# A nanobody against a DUF3846 protein, round by round

The target is the DUF3846 domain-containing protein from *Mammaliicoccus sciuri*.

Target sequence: MTQVILYDNKTRTFSQVIIPQRDVPYEFMCELLNCEMIELVSLTNDIDIFVDENGLLKEFTDINVLQDLKTGFQHQMTGKMLFVTADEEDGSTVGLSDEQVKYIIDNVVIKTVPAHLFL

Starting nanobody, numbered sequentially along the chain: QWQLVESGGGLVQAGGSLRLSCTASGFTFSLYEMGWYRQTAGNEREWVALIFPLGLALYADSVKGRFTISRDNAKNTVYLQMNSLKPEDTAVYYCTAEPASLFRRGDKYWGQGTPVTVSS

A model of the two together, with the target as the first chain:
């Protein structure tokens, strides 16, 4: 059993998704993100974020501002955000450890704001 | 108990400048986004500016280029530098605080307000 965290920009909520297997399939990630292609944004502590690869090319009304308060990392993204990690040996996408989930809860903040404020 | 204490309001001529300050206590300031709203008589409160924990700032269109929000986390203080003031900027200015993390529940906190009058 592995866990991933999903941020839904429309409801502005996090959810924990429990997966009954080790690997997080690409197609399942696309389903969660409601898109056909995904891209990776690396955080710290081996935490990775997948988003819609074409999210900024699509019509959007809001932007997610992500800040890692421990490292000073900032990034703007649109759409849903899926938090995962990679296996050290084979590079496959796997669920987060309890330590990585705690890191996100303690240090990572997200606010969804109207997109027009970034002009 | 949390507290937001504004200062720096007053009377100033059009084209002048004022600097508002808001000192916070009773919560972990560095985990909060800070902001300013303003209210004229008979109207709803209007958003002015917002600053995220790491310093990214957003502004209402009416104040872009004239106002600057900043924060000093060591002093638990947020500032609003208001330049090129216009009579239309006359309002009561309110400091606000809101938890930045969506994992934590919390209400938006409001200061008592500091009046600003811009004379022509």
């Amino acid at each position: 059993m592995t866990q991933v965290i999903l941020y839904d920009n429309k409801t502005r909520t996090f959810s924990q998704v429990i997966i009954p297997q080790r690997d997080v399939p690409y197609e399942f990630m696309c389903e969660l993100l409601n898109c056909e292609m995904i891209e990776l944004v690396s955080l710290t502590n081996d935490i990775d974020i997948f988003v819609d690869e074409n999210g900024l090319l699509k019509e959007f009304t809001d932007i997610n501002v992500l800040q890692d308060l421990k490292t000073g990392f900032q990034h703007q993204m649109t759409g849903k955000m899926l938090f995962v990690t990679a296996d050290e040996e084979d590079g496959s996408t796997v669920g987060l450890s309890d330590e990585q989930v705690k890191y996100i809860i303690d240090n990572v903040v997200i606010k969804t704001v109207p997109a027009h404020l970034f002009l | 108990q949390w507290q937001l204490v504004e200062s720096g309001g007053g009377l100033v001529q059009a084209g002048g400048s004022l600097r508002l300050s808001c000192t916070a206590s009773g919560f972990t300031f560095s985990l909060y986004e800070m902001g300013w709203y303003r209210q004229t008589a008979g109207n709803e409160r209007e958003w002015v500016a917002l600053i995220f924990p790491l310093g990214l700032a957003l502004y209402a269109d009416s104040v872009k280029g004239r106002f600057t929000i900043s924060r000093d986390n060591a002093k638990n203080t947020v500032y609003l530098q208001m330049n090129s003031l216009k009579p239309e900027d006359t309002a009561v200015y309110y400091c606000t605080a809101e938890p930045a993390s969506l994992f934590r529940r919390g209400d938006k906190y409001w200061g008592q307000g500091t009046p600003v009058t811009v004379s022509s």

Every structure and effect described here comes from computational prediction, and none is a measurement of binding.

## CDR2 and the target's C-terminal helix

Round 1 makes L58→G + A100→V in the starting nanobody, which is the first reference, or best design so far. The pair is predicted to weaken binding greatly. In the reference, L58 of CDR2 lies against target V113, L117 and F118, while A100 of CDR3 touches target V109. The variant cannot be placed reliably on the target. Stripping the side chain from a hydrophobic patch is a plausible cause, but the bulkier valine may contribute.

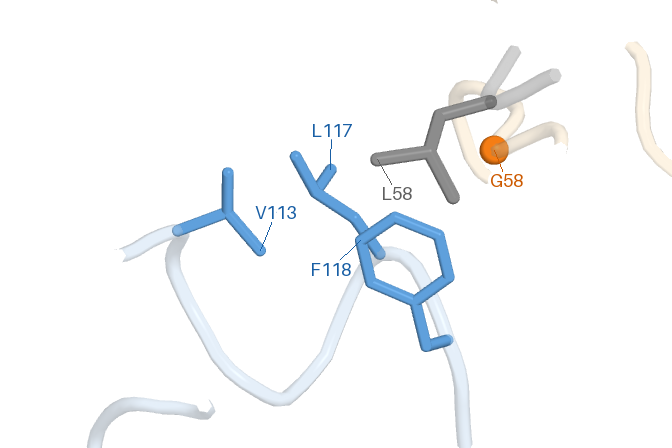
L58→G beside target V113, L117 and F118, with the old side chain gray, the new one orange and target residues blue. These views use one predicted model apiece and draw its polar contacts as dashes; the text counts only contacts that most of the models share.

Round 2 tries L58→I, and the predicted effect is about neutral. Isoleucine reaches the same target residues, V113, L117 and F118, suggesting that this patch accepts a differently branched hydrocarbon. Elsewhere, the salt bridge from binder E98 to target K111 disappears without an evident net cost. The reference keeps its leucine.

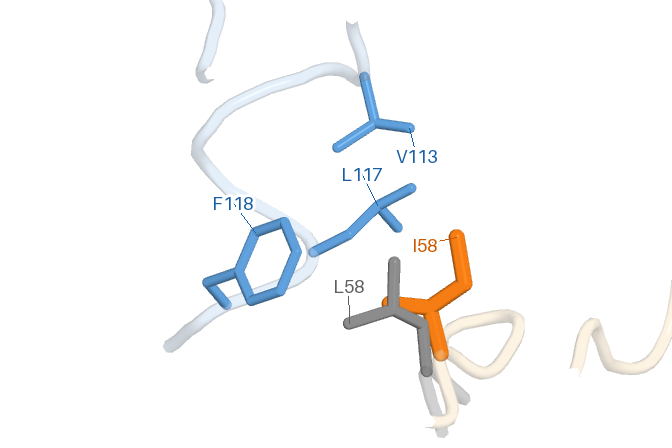
L58→I with target V113, L117 and F118.

## Positions across the CDR loops

Round 3 makes K108→I in CDR3 and ranks about level with the reference. Neither side chain holds a lasting contact with the target. Binder L50 gains a contact with target K111, but this brings no clear advantage, and the change is not kept.

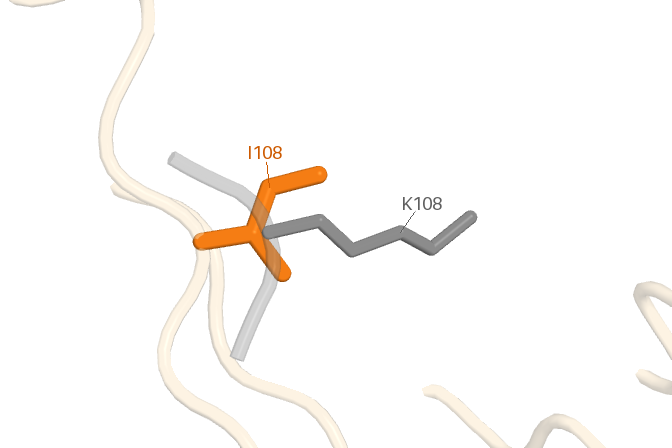
K108→I, with no target residue near enough to draw.

Round 4 combines L58→F + E98→D, and the modelled interaction gets much weaker. Binder L58 had covered the hydrophobic patch around target L117, and E98 in CDR3 had paired with target K111. The variant has no dependable binding mode to inspect. Aspartate keeps the charge but is one carbon shorter, so it may reach the lysine poorly, although this round cannot separate the two changes.

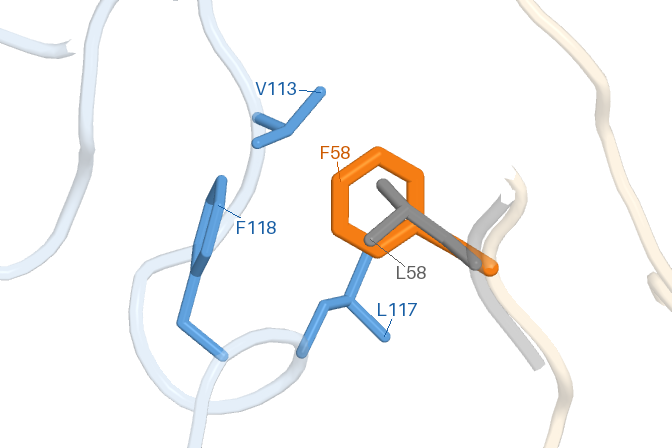
L58→F alongside target V113, L117 and F118.

Round 5, E33→D + S101→R, is expected to give a far weaker binder. In the reference, E33 of CDR1 forms a salt bridge with target K111, and S101 of CDR3 only grazes target I105, V108 and V109. With both changed, the nanobody's placement becomes uncertain. The shorter acid could strain the charge pair, or the long, charged arginine could fit badly beside those nonpolar residues.

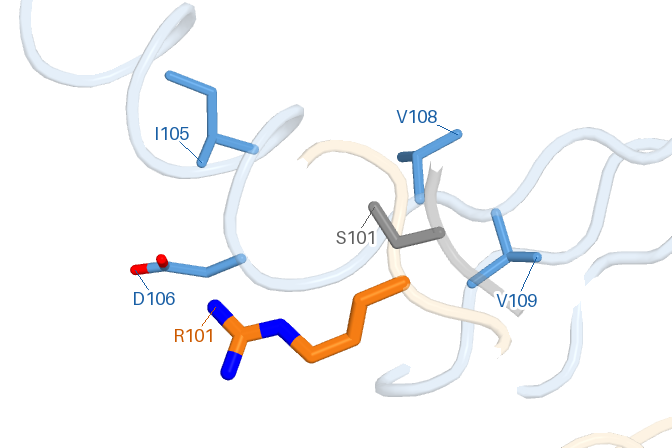
S101→R near target I105, D106, V108 and V109.

## CDR2 and the target's strands

Round 6 makes L56→A, and the predicted effect is strongly negative. This CDR2 leucine spans target V65, on a strand, and F118, on a helix. With alanine, no convincing complex forms in the prediction. The change is made alone, so the loss belongs to position 56, probably because a methyl group cannot fill the space that leucine occupies.

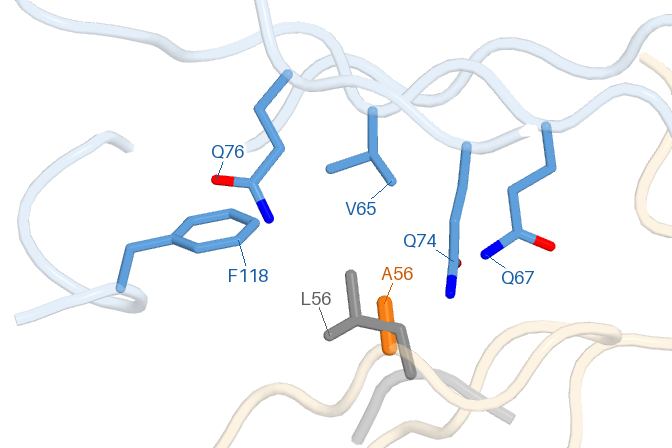
L56→A among target V65, Q67, Q74, Q76 and F118.

Round 7 pairs F52→R + F103→Y and ranks far worse. Binder F52 in CDR2 had rested on target V65, Q67 and K111, and F103 in CDR3 on target F14, I104 and I105. The variant's geometry is too uncertain to assign contacts. Arginine would bring a positive charge near a lysine, and tyrosine a hydroxyl into nonpolar surroundings, so either could be responsible.

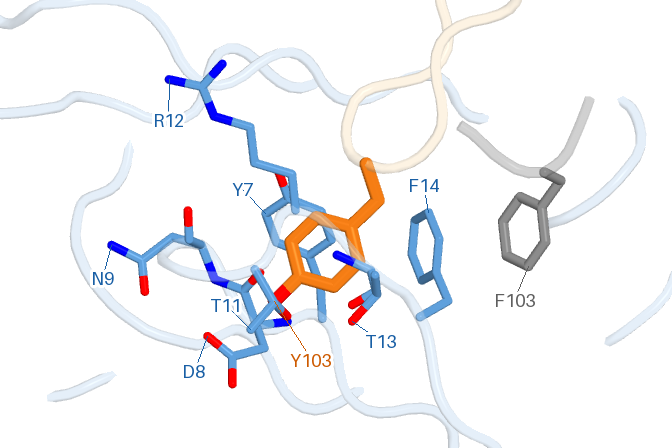
F103→Y, with the variant laid onto the reference's pose, near target Y7, R12, F14 and their neighbours.

Round 8 tries L54→M, which is predicted to weaken binding sharply. L54 in CDR2 makes a backbone hydrogen bond to target Q67 and nestles among Q67, L69, G72 and Q74. The methionine variant finds no reliable position on the target. Both side chains are hydrophobic, so shape or methionine's extra flexibility may matter, but the contacts do not explain so large a loss.

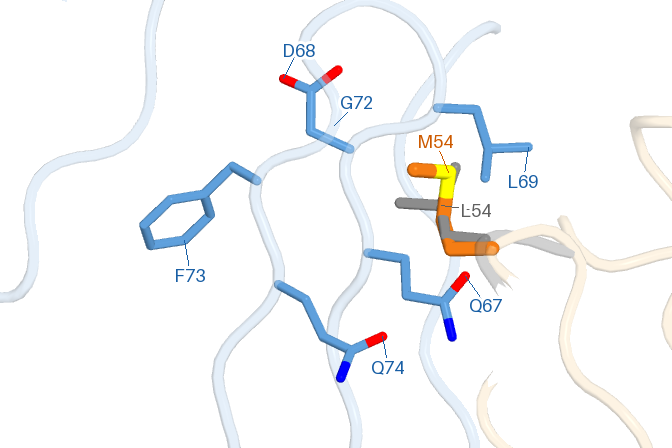
L54→M with target Q67, D68, L69, G72, F73 and Q74.

## Around target K111

Round 9 introduces E33→Y + L50→G, and the modelled interaction gets stronger. Binder Y33 gives up the salt bridge to target K111 but still lies against that residue, and an aromatic ring can suit both the hydrocarbon stem and the charge of a lysine. Position 50 in CDR2 has no consistent target contact before or after, though glycine might make room for the ring. Binder L102 loses touch with target Y7. This design replaces the starting nanobody as the reference.

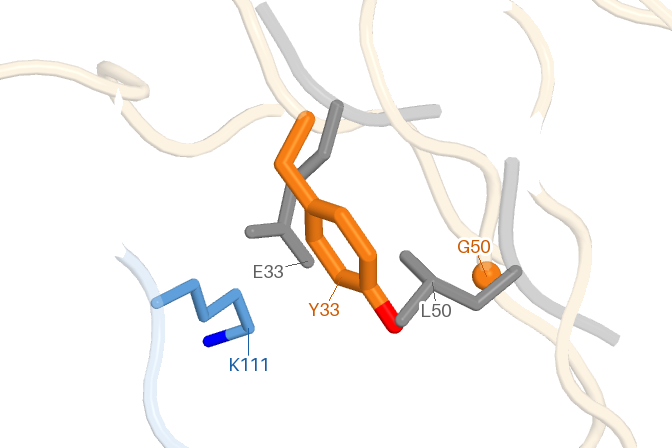
E33→Y + L50→G beside target K111.

Round 10 makes Y33→E while retaining G50, and it ranks worse. Glutamate touches target K111 and restores the salt bridge, yet this single change shows that tyrosine is preferred when G50 is present. One possible reason is that a charge pair must repay the cost of shedding water, whereas a ring buries surface more cheaply. Y33 stays.

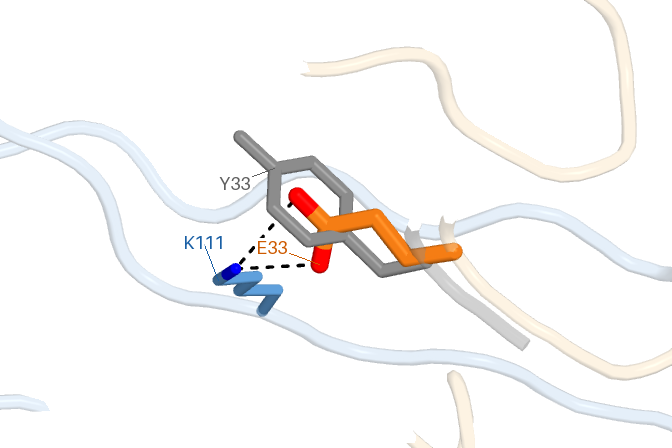
Y33→E next to target K111.

## CDR3 and the hydrophobic patches

Round 11 applies K108→I to the current reference and is predicted to strengthen binding. Position 108 still makes no persistent contact with the target. Elsewhere, binder F52 reaches target V113, P53 reaches target V109, and A100 forms a backbone-to-backbone hydrogen bond with target I110. The effect appears indirect, perhaps through the way the loops settle. The same change was neutral in round 3, so its value depends on the surrounding sequence. I108 is carried forward.

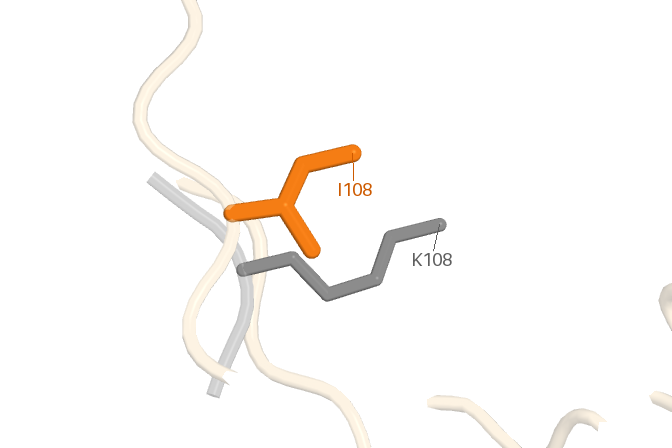
K108→I, with no target residue within drawing range.

Round 12 combines L58→F + P99→R, and the predicted effect is positive. Binder F58 keeps target L117 and F118 while letting go of V113. In CDR3, R99 hydrogen bonds to the backbone of target I105, where proline had no regular contact. Nearby, binder A100 trades target V109 and the I110 hydrogen bond for F14, L102 adds target S15, and E98 now lies against target K111. Binder L56 leaves target F118.

Both changes enter the reference, and neither can take the credit alone. The tolerance of F58 here casts suspicion on E98→D in round 4, although the backgrounds differ.

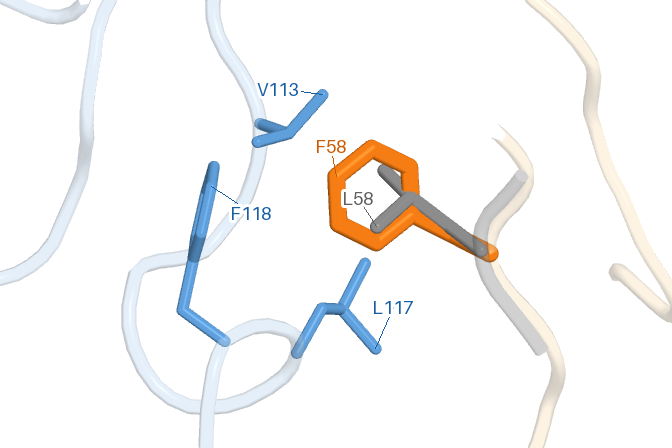
L58→F shown with target V113, L117 and F118.

Round 13, L54→D + F103→W, is expected to give a much weaker binder. Reference L54 sits against target Q67, L69 and G72, and F103 against target I105. The variant yields no trustworthy arrangement of the two proteins. Aspartate would put a charge where leucine provided nonpolar packing, and tryptophan may be too large for its site, but their effects are not separated.

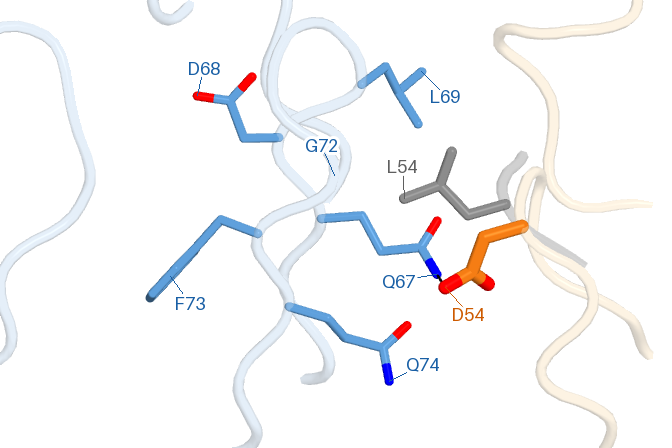
L54→D near target Q67, D68, L69, G72, F73 and Q74.

Round 14 makes F103→L, leaving predicted binding essentially unchanged. Leucine maintains the contact with target I105, and binder R99 gains a hydrogen bond to the backbone of target V108. An aromatic ring therefore seems unnecessary at 103 in this background. With no clear gain, the reference retains F103.

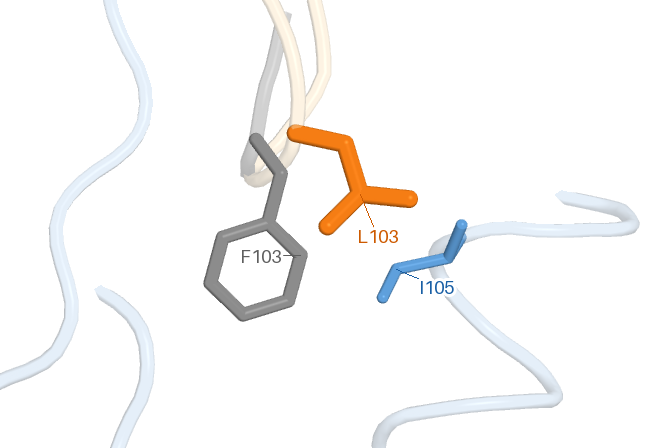
F103→L beside target I105.

Round 15 tries L54→F + R99→S, and the modelled interaction gets weaker. Binder F54 preserves leucine's contacts, including the backbone hydrogen bond to target Q67, and adds target D68 and Q74. S99 loses the hydrogen bond to target I105, while binder A100 leaves target F14 and L102 leaves target S15 and Q16. New contacts from binder L31 to target D106 and N107, and from F52 to target V109, do not compensate. A loosened CDR3 is a reasonable reading, though F54 may also carry a cost.

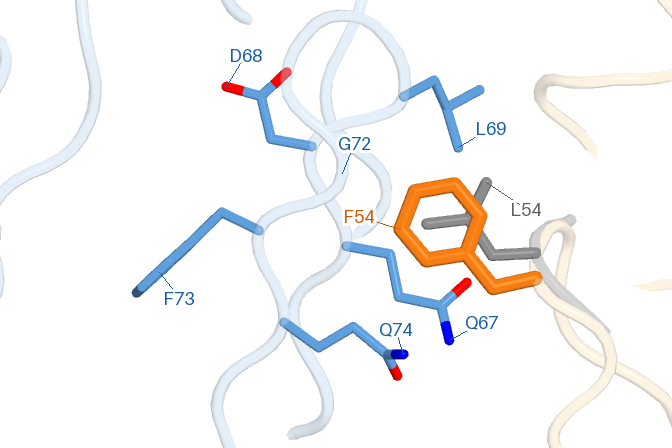
L54→F among target Q67, D68, L69, G72, F73 and Q74.

Round 16 pairs F58→K + L102→I and ranks far below the reference. Binder K58 still touches target L117 and F118 and adds a hydrogen bond to the L117 backbone. I102 in CDR3 keeps target I5, F14, Q16 and I105 but loses S15, and binder L56 shifts from target V65 to F118. These modest differences hardly account for the drop. Partly burying a charge on a hydrophobic patch may be costly, as may isoleucine's branching close to the backbone.

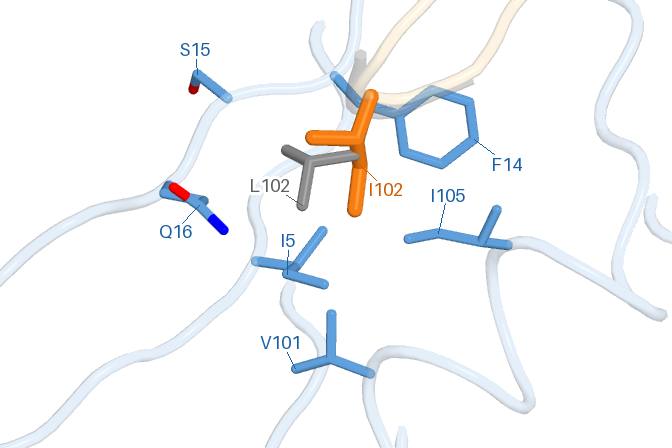
L102→I with target I5, F14, S15, Q16, V101 and I105.

Round 17 makes Y33→W + F58→M, and the predicted effect is negative. Binder W33 stays against target K111, and M58 touches target V113 as well as L117 and F118. Binder L56, however, loses target V65, as it did in round 16. Either new side chain might displace CDR2 a little, which would show how a change can keep its own contacts while disturbing a neighbour's.

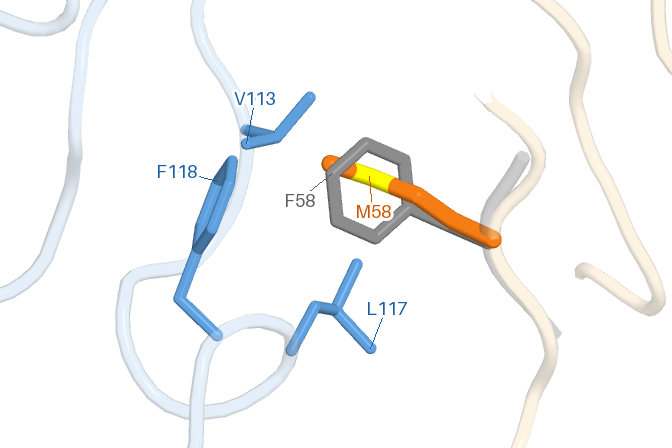
F58→M near target V113, L117 and F118.

Round 18 introduces P53→L + S101→A and is predicted to weaken binding severely. In the reference, P53 of CDR2 meets target L69 and V109, whereas S101 merely brushes target F14. The variant has no well-defined position on the target. Proline may hold CDR2 in a useful shape, but S101 could support CDR3 from within, and neither is tested alone.

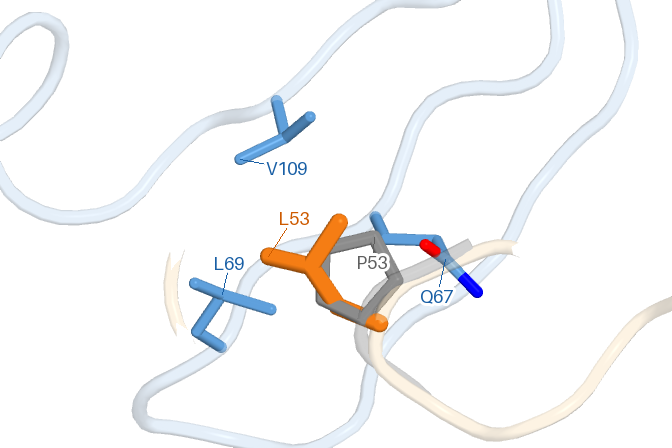
P53→L beside target Q67, L69 and V109.

## The whole interface

The best design is the reference set in round 12, which ranks far better than the start and has a confidently predicted interface. It carries E33→Y + L50→G + L58→F + P99→R + K108→I.

Final sequence: QWQLVESGGGLVQAGGSLRLSCTASGFTFSLYYMGWYRQTAGNEREWVAGIFPLGLAFYADSVKGRFTISRDNAKNTVYLQMNSLKPEDTAVYYCTAERASLFRRGDIYWGQGTPVTVSS

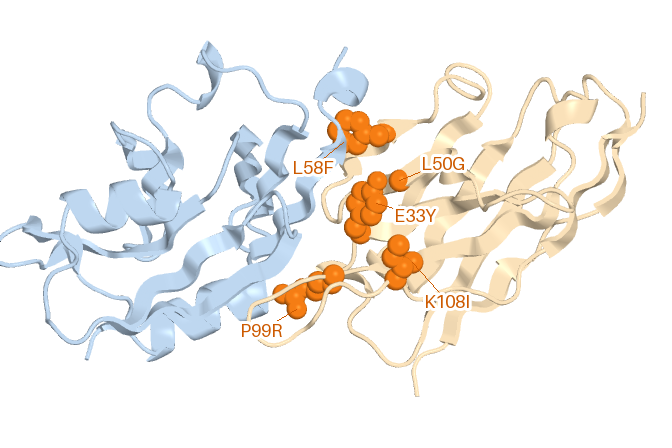
The final complex, with the target pale blue, the binder pale orange and side chains that differ from the start as orange spheres.

The predictions favor a largely hydrophobic binding surface with closely fitted shapes. In CDR2, binder F52, P53, L54 and L56 cover the target's strands and adjoining loop around V65, Q67, L69 and V109. The evidence is most direct for leucine at 54 and 56. Position 58 suits a substantial nonpolar side chain, such as phenylalanine, leucine or isoleucine, facing target L117 and F118, with framework W47 also touching L117.

Around target K111, the favored combination is tyrosine at binder 33, accompanied by G50, and glutamate at 98. In CDR3, R99 reaches the backbone of target I105, while A100, L102 and phenylalanine or leucine at 103 cover the region of target F14 and I105. Binder I108 helps, apparently indirectly, once Y33 and G50 are present.

The predictions disfavor alanine at 56, methionine at 54 and a return to glutamate at 33. Paired changes also warn, less conclusively, against charges at 52, 54 or 58, glycine at 58, a shorter acid at 98, larger rings at 33 or 103, and replacing P53.